Researcher: The binder covers a helical face of a Staphylococcus DUF1474 family protein, where a hydrophobic strip runs beside charged and polar side chains. The binder itself is a 68-residue minibinder.

Target: MNWELKNIISEIEIVKEKLDDITTAHTWFVDGNYVLDDISSHSDLKEYGFKYKEHRIHNNHILDLLMVYMKRFDDLIKEFEQIEKASSENFGEESLNA

Starting design: DDDDEEDVRLLIRFIEYIIEDVKQTKNPIRRVILKKMILALLDVLNGLGGDEEVEEVMELVKEVMEED

Predicted complex (target, then binder):
């Protein structure tokens, strides 16, 4: 049993949970701010314009968080590949001898 | 060698778990993220397992990828 392998999978599960939370937060943002299929009145257009700064801040935060956790995921995959490569090299030599 | 088979099976079950999550999730952003995770993990599986195990999981992955 490889403890390092199990630990990396557990950390990937945490990253997945964080990414799920990020998509949930963005879903709430979309559902709360884009109820109308289209903007058809001057009042709706003004309200959308007044919200621009809040929308930009939210979207930048979502992007920043996605970039952080996708990078973490990529780093964990690289650690996983390093462990796999070490094991494969040992087994590869045994297979050739057989 | 039993450890290698256990490692392959553990990774296969984890990939299948994420595949099932994709099938149950309608959020398109979550689906894209999960599909990227599946593809990266599949590359790791290809380094560990034999061609037969990878081919079976590959068919499941292709089915999920084509739904979008």
């Amino acid at each position: 049993m490889n403890w390092e392998l199990k630990n990396i999978i557990s950390e990937i599960e945490i990253v997945k949970e964080k990414l799920d939370d990020i998509t949930t937060a963005h879903t709430w943002f979309v559902d709360g701010n884009y109820v109308l299929d289209d903007i058809s009145s001057h009042s709706d257009l003004k309200e959308y314009g007044f919200k621009y700064k809040e929308h930009r801040i939210h979207n930048n935060h979502i992007l920043d968080l996605l970039m952080v956790y996708m990078k973490r995921f990529d780093d964990l995959i690289k650690e996983f590949e390093q462990i796999e490569k070490a094991s494969s090299e040992n087994f590869g030599e045994e297979s050739l001898n057989a | 060698d039993d450890d290698d088979e256990e490692d392959v099976r553990l990774l296969i079950r984890f990939i299948e778990y994420i595949i099932e999550d994709v099938k149950q999730t309608k959020n398109p952003i979550r689906r894209v993220i999960l599909k990227k995770m599946i593809l990266a993990l599949l590359d790791v599986l290809n380094g560990l397992g034999g061609d037969e195990e990878v081919e079976e999981v590959m068919e499941l992955v292709k089915e999920v990828m084509e739904e979008d």

How do they meet?

Modeller: The binder's first two helices and the loop between them lie against that face. All structures and outcomes here are computed, not measured, and real binding may differ. Each mutant is built on, and compared with, the working design, meaning the best so far.

Researcher: Can Leu11→Ala with Arg30→Glu be regarded as beneficial?

Modeller: No, it is predicted to be highly detrimental. Binder Leu11 rests against target Phe80, while Arg30 forms a salt bridge with target Asp20 and hydrogen bonds with Thr23 and Thr24. The mutant cannot be placed reliably. Lost hydrophobic bulk and repulsion between glutamate and Asp20 could both contribute.

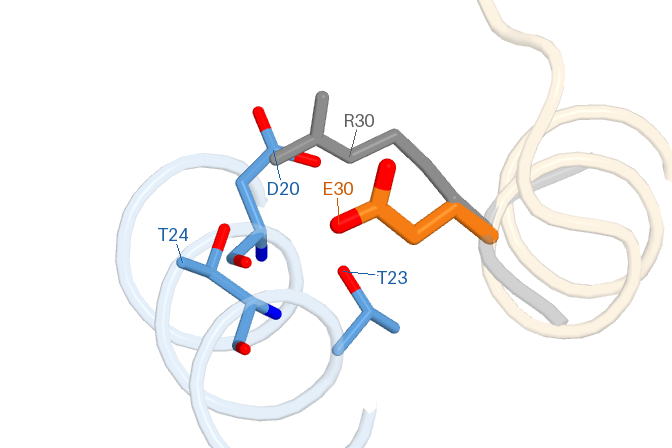
Arg30→Glu is overlaid on the earlier pose, with the old side chain gray, the new one orange, and target Asp20, Thr23 and Thr24 blue. The close-ups each come from a single predicted structure, whose polar contacts are dashed; the description keeps to bonds found in a majority of the models.

Researcher: Does Asp21→Glu with Arg30→Ser weaken the interaction?

Modeller: Yes, the predicted interaction weakens, and the binder's position becomes uncertain. Binder Asp21, on the first helix, pairs with target Lys16. Glutamate keeps that charge but lengthens the reach, while serine cannot replace arginine's salt bridge. Either may matter.

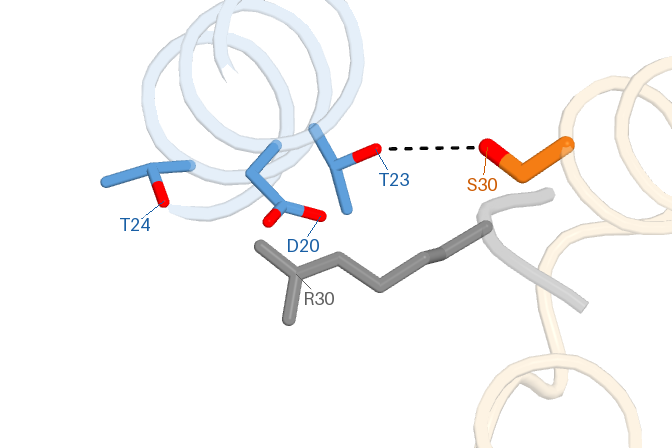
Arg30→Ser is shown beside target Asp20, Thr23 and Thr24.

Researcher: I'm worried Ile29→Arg with Leu41→Ile might wreck binding. Should I be?

Modeller: Yes, binding is predicted to worsen greatly. On the binder's second helix, Ile29 lies against target Thr23, and Leu41 grazes target Ile12 and Ile77. The mutations introduce a charge and a branch near the backbone, but without a dependable pose, the contacts don't explain so large a loss.

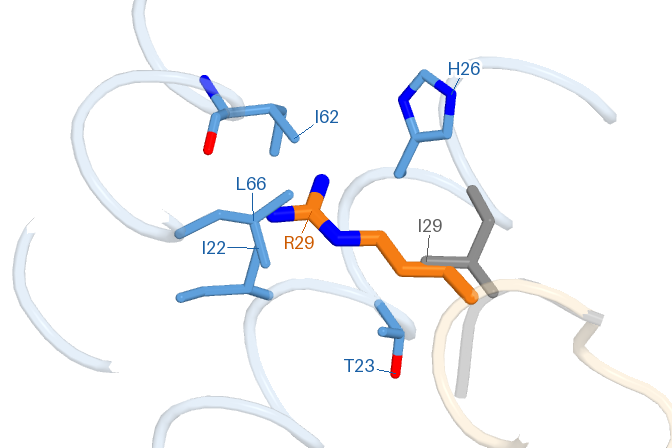
Ile29→Arg is overlaid on the earlier pose near target Thr23, His26 and Leu66.

Researcher: Is the mutant with Asp4→Leu and Arg30→Ile a stronger binder?

Modeller: No, it is modelled as weaker, with no settled placement. Binder Asp4 has no consistent target contact to lose. Isoleucine at 30 cannot supply arginine's salt bridge or side-chain hydrogen bonds, a plausible cost, though the pair doesn't isolate it.

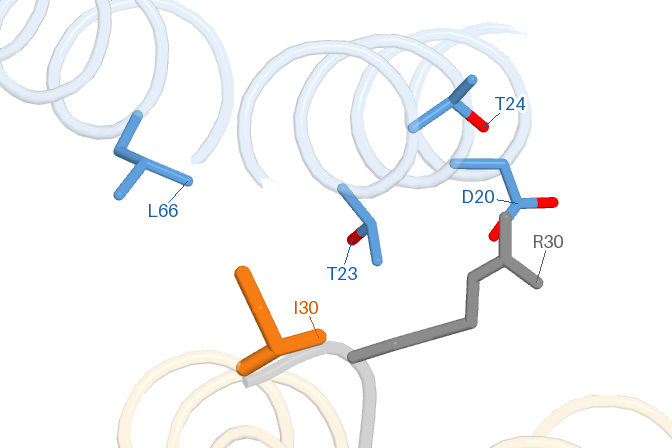
Arg30→Ile is shown with target Asp20, Thr23, Thr24 and Leu66.

Researcher: Would you class binding after Val44→Met as increased, decreased or unchanged?

Modeller: Greatly increased, in the prediction. Binder Val44, on the second helix, contacts target Phe80. Methionine keeps that contact and also reaches target Ile77, so its longer, flexible side chain probably fills this hydrophobic patch better. This mutant becomes the working design.

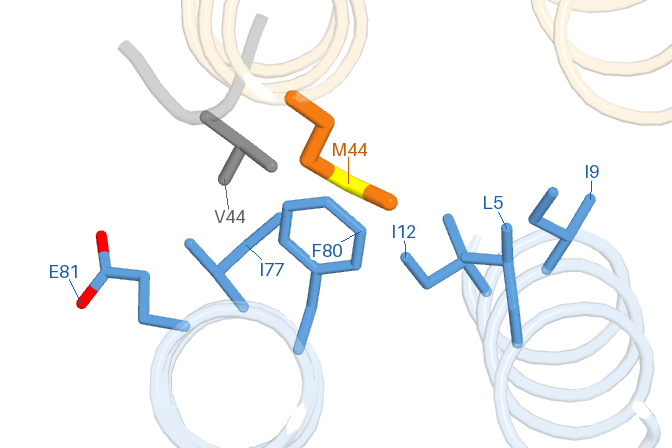
Val44→Met is shown among target Ile9, Ile12, Ile77 and Phe80.

Researcher: Will the target be bound less tightly after Asp7→Ala and Leu41→Phe?

Modeller: Yes, much less tightly, as modelled. Binder Asp7 sits against target Leu5, and Leu41 now against target Ile12. No trustworthy pose emerges for the mutant. Alanine may leave a gap, and the rigid phenyl ring may crowd a space suited to leucine.

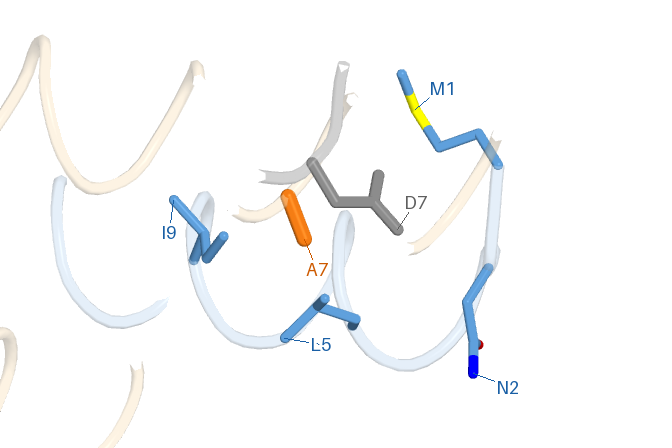
Asp7→Ala is overlaid on the earlier pose near target Asn2, Leu5 and Ile9.

Researcher: Does Ile18→Tyr benefit engagement of the target?

Modeller: No, its computed effect is detrimental. The tyrosine, on the first helix, keeps isoleucine's contact with target Lys16 and adds a hydrogen bond to target Glu13. However, binder Phe14 loses target Ile12, and binder Tyr17 loses Lys16. The larger ring seems to disturb its neighbours more than the new bond repays.

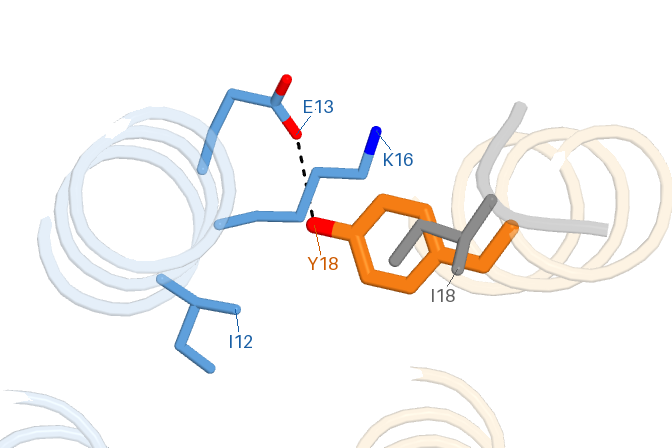
Ile18→Tyr is shown with target Ile12, Glu13 and Lys16.

Researcher: Do Glu6→Phe and Met37→Arg weaken the interaction?

Modeller: Yes, they are expected to weaken it severely. Binder Glu6 has no regular partner on the target, whereas Met37 nestles against target Lys16 and Phe73. Arginine would bring positive charge beside that lysine, but the mutant's placement is unresolved and neither mutation appears alone.

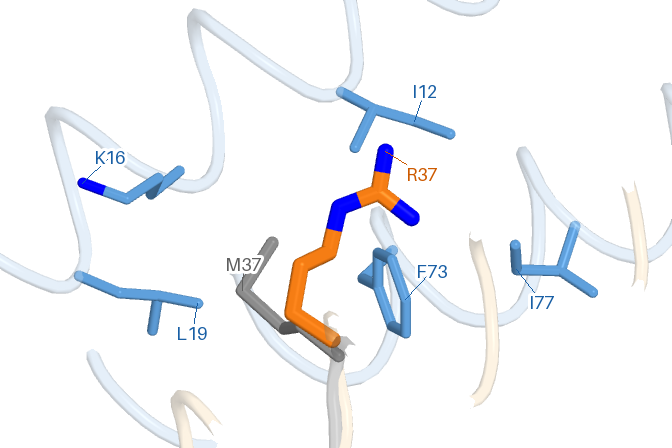
Met37→Arg is overlaid on the earlier pose near target Lys16, Leu19 and Phe73.

Researcher: Should I worry about Met44→Ile with Leu48→Phe?

Modeller: Yes, binding is predicted to worsen. Binder Ile44 still meets target Ile77 and Phe80. Phe48 keeps leucine's contact with Phe80 and adds target Glu84, including a hydrogen bond from the binder's backbone. Binder Arg30 also gains hydrogen bonds to target Asp20 and Thr23, so the contacts don't account for the decline.

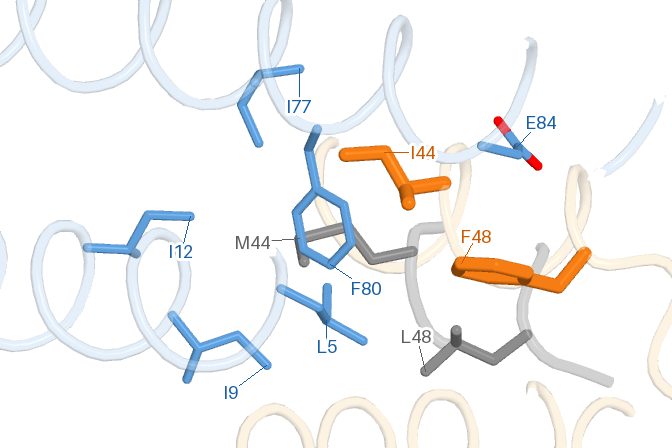
Met44→Ile and Leu48→Phe are shown with target Ile77, Phe80 and Glu84.

Researcher: Is the Asp3→Glu mutant a stronger binder?

Modeller: No, it is expected to bind about as well. Asp3, near the binder's amino terminus, makes no lasting contact, and glutamate only brushes target Asn2. The same charge on a longer side chain probably matters little at this edge. The mutation isn't kept.

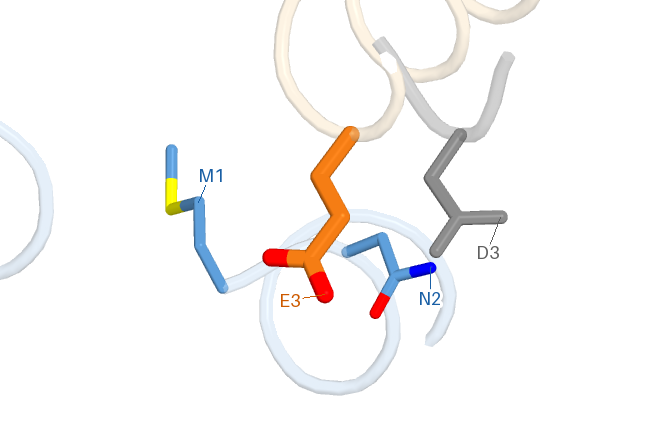
Asp3→Glu is shown beside target Met1 and Asn2.

Researcher: How would you classify binding with Met44→Ile alone?

Modeller: Sharply decreased, by prediction. Both side chains touch target Ile77 and Phe80, so the difference presumably lies in fit: isoleucine, like valine, branches near the backbone and lacks methionine's flexible reach. The loss is smaller with Leu48→Phe present, suggesting that mutation partly compensates.

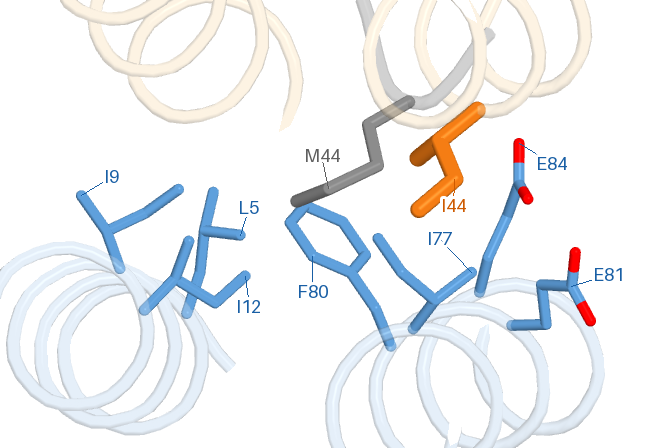
Met44→Ile is shown among target Ile9, Ile12, Ile77 and Phe80.

Researcher: Will Ile18→Ser with Leu41→Ile loosen the hold on the target?

Modeller: Yes, the computed hold is far looser, with no clear binding arrangement. Binder Ile18 contacts target Lys16, and Leu41 target Ile12. Serine offers little to lysine's hydrocarbon stem, and isoleucine may fit poorly at 41. Every mutant changing Leu41 so far fares badly, but each carries another mutation.

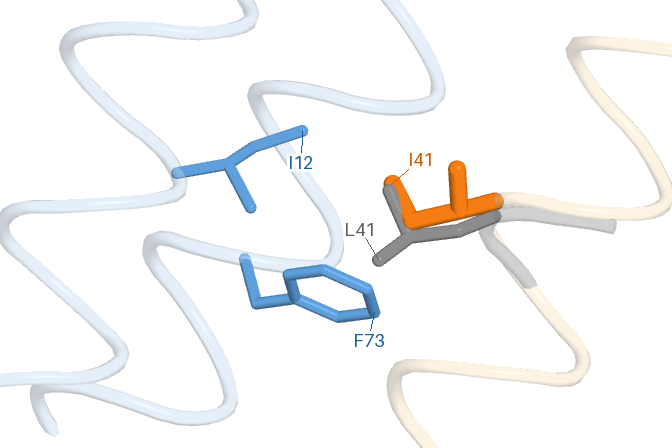
Leu41→Ile is shown with target Ile12 and Phe73.

Researcher: Can Ile29→Thr with Ala40→Trp be considered helpful?

Modeller: No, the pair is predicted to be very harmful. Binder Ile29 now only skims target Thr23 and His26, while Ala40 tucks against target Phe73 and Ile77. Tryptophan may be too large there, and threonine is less hydrophobic than isoleucine, but the pose is too uncertain to confirm either explanation.

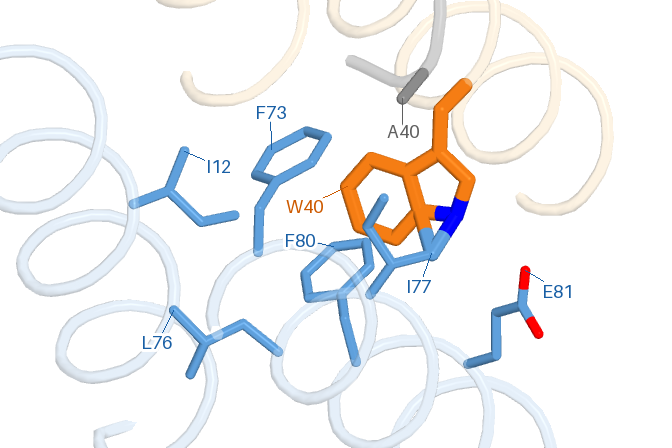
Ala40→Trp is shown with target Phe73, Leu76, Ile77 and Phe80.

Researcher: Is the interaction weakened by Phe14→Ala with Tyr17→Ser?

Modeller: Yes, the modelled interaction is much weaker. Binder Phe14 spreads across target Ile9, Ile12, Glu13 and Lys16, and Tyr17 leans on that same lysine. Removing both rings strips packing surface from the first helix, which may be why the mutant finds no convincing position.

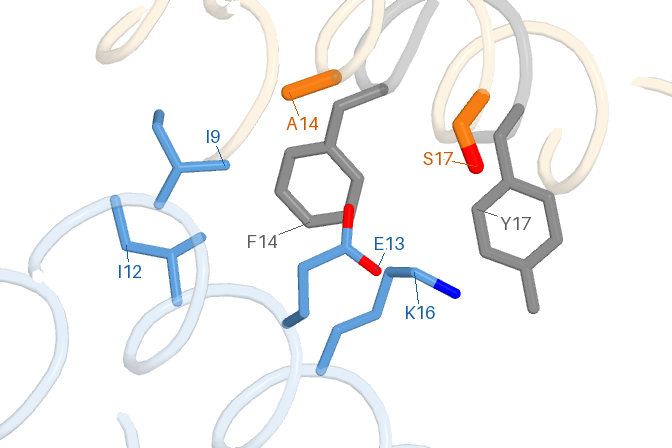
Phe14→Ala and Tyr17→Ser are shown with target Ile9, Ile12, Glu13 and Lys16.

Researcher: Should I fear that Phe14→Gln with Ile33→Asn spoils binding?

Modeller: Yes, a large loss is predicted, and the pose is unreliable. Binder Phe14 covers the patch just described, and Ile33, on the second helix, meets target Leu19. Polar amides are costly to bury without hydrogen-bond partners, so both replacements probably suit these hydrophobic sites poorly.

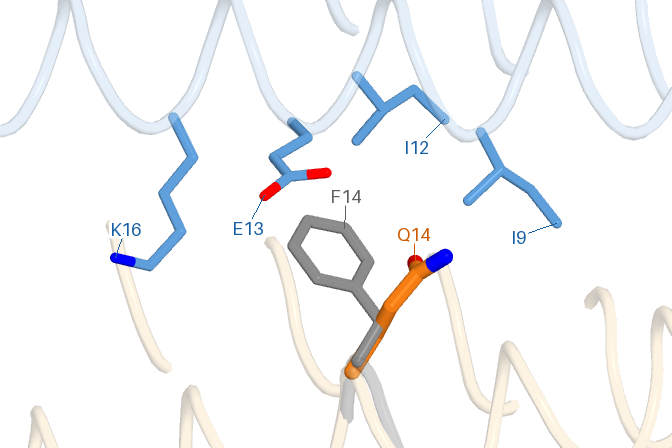
Phe14→Gln is overlaid on the earlier pose near target Ile9, Ile12, Glu13 and Lys16.

Researcher: Do Asp7→Asn and Leu10→Gln make a stronger binder?

Modeller: Yes, it is predicted to be stronger. On the first helix, Asn7 trades aspartate's contact with target Leu5 for one with Ile9 and a hydrogen bond to the backbone of target Asn2. Binder Gln10 keeps leucine's contact with Ile9 and adds hydrogen bonds to target Lys6 and Glu13. Binder Ile33 also gains target Met70. Amides both donate and accept hydrogen bonds, which likely suits this polar rim. Their separate contributions are unknown, and both join Met44 in the working design.

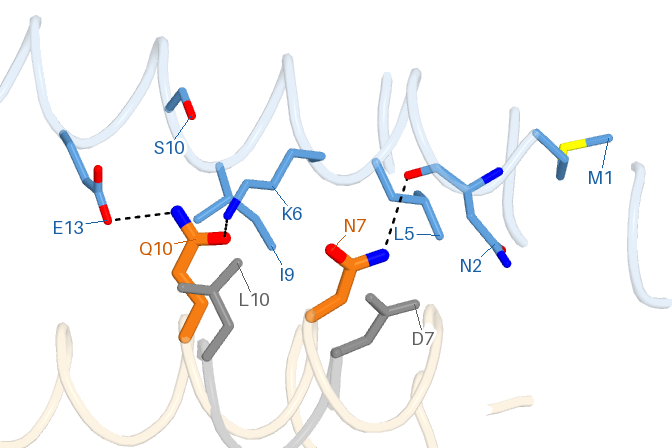
Asp7→Asn and Leu10→Gln are shown with target Asn2, Lys6, Ile9 and Glu13.

Researcher: Is binding increased, decreased or unchanged by Asp4→Leu with Tyr17→Ser?

Modeller: Increased, as computed. Binder Asp4 grazes target Asn2, and leucine lightly touches target Leu5 as well. Ser17 gives up tyrosine's contact with target Lys16. Binder Asn7 gains contact with target Lys6 as Gln10 loses its bond there, and binder Arg30 loses packing against target Asp20. These shifts don't clearly explain the gain. Both mutations enter the working design. Their earlier appearances in poorer mutants hint that losing binder Arg30 and Phe14 is the trouble in those, although the backgrounds differ.

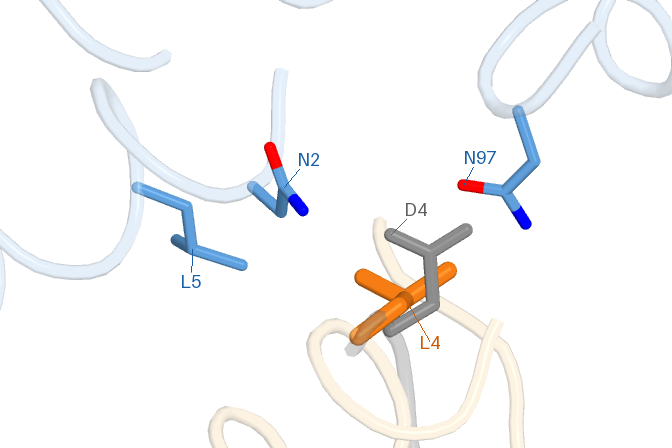
Asp4→Leu is shown with target Asn2, Leu5 and Asn97.

Researcher: Will the target be held less tightly after Asp1→Thr and Ile33→Ala?

Modeller: Yes, far less tightly, according to the prediction. Neither residue at binder position 1 engages the target consistently. Ile33 contacts target Leu19 and Met70, and alanine loses both. Binder Asn27 also loses its hydrogen bond to target Thr27, and Asn7 its contact with target Lys6. Binder Gln10 gains a bond to target Ser10 and Met44 a contact with target Ile77, apparently too little to compensate. A hydrophobic gap at 33 is plausible, though that mutation isn't isolated.

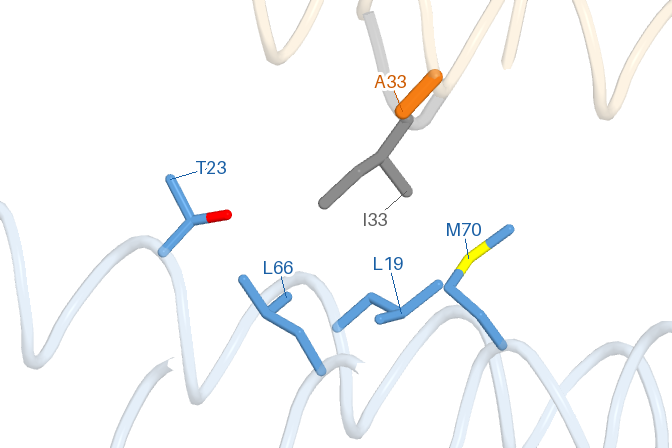
Ile33→Ala is shown with target Leu19, Thr23, Leu66 and Met70.

Researcher: Which design is best overall?

Modeller: The one carrying Asp4→Leu, Asp7→Asn, Leu10→Gln, Tyr17→Ser and Val44→Met. It is predicted to bind far better than the starting design, with a confidently modelled interface.

Final design: DDDLEENVRQLIRFIESIIEDVKQTKNPIRRVILKKMILALLDMLNGLGGDEEVEEVMELVKEVMEED

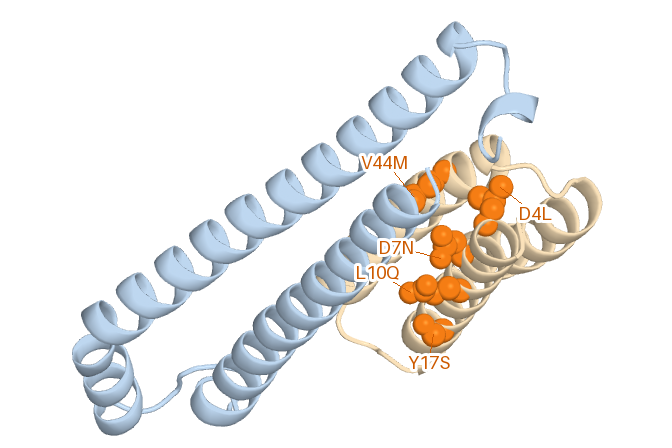
The final complex shows the target in pale blue, the binder in pale orange, and side chains that differ from the start as orange spheres.

Researcher: What does this target want from a binder?

Modeller: The predictions favor well-fitted hydrophobic side chains along the strip. The clearest case is flexible methionine at binder position 44, against target Phe80. Paired mutations give less direct support for an aromatic ring at 14 over target Ile12, isoleucine at 33 against target Leu19 and Met70, and binder Met37, small Ala40 and Leu41 around target Phe73.

At the edges, they favor polar partners: amides at binder positions 7 and 10 for target Asn2 and Glu13, and arginine at 30 for target Asp20. The final design also keeps binder Asp21 paired with target Lys16, and binder Asn27 bonded to target Thr27.

They disfavor valine or isoleucine at 44 and tyrosine at 18, and probably also charge at 37, extra bulk at 40 or 41, and small or polar side chains at 14 or 33. An added hydrogen bond may not help if it disturbs the packing around it.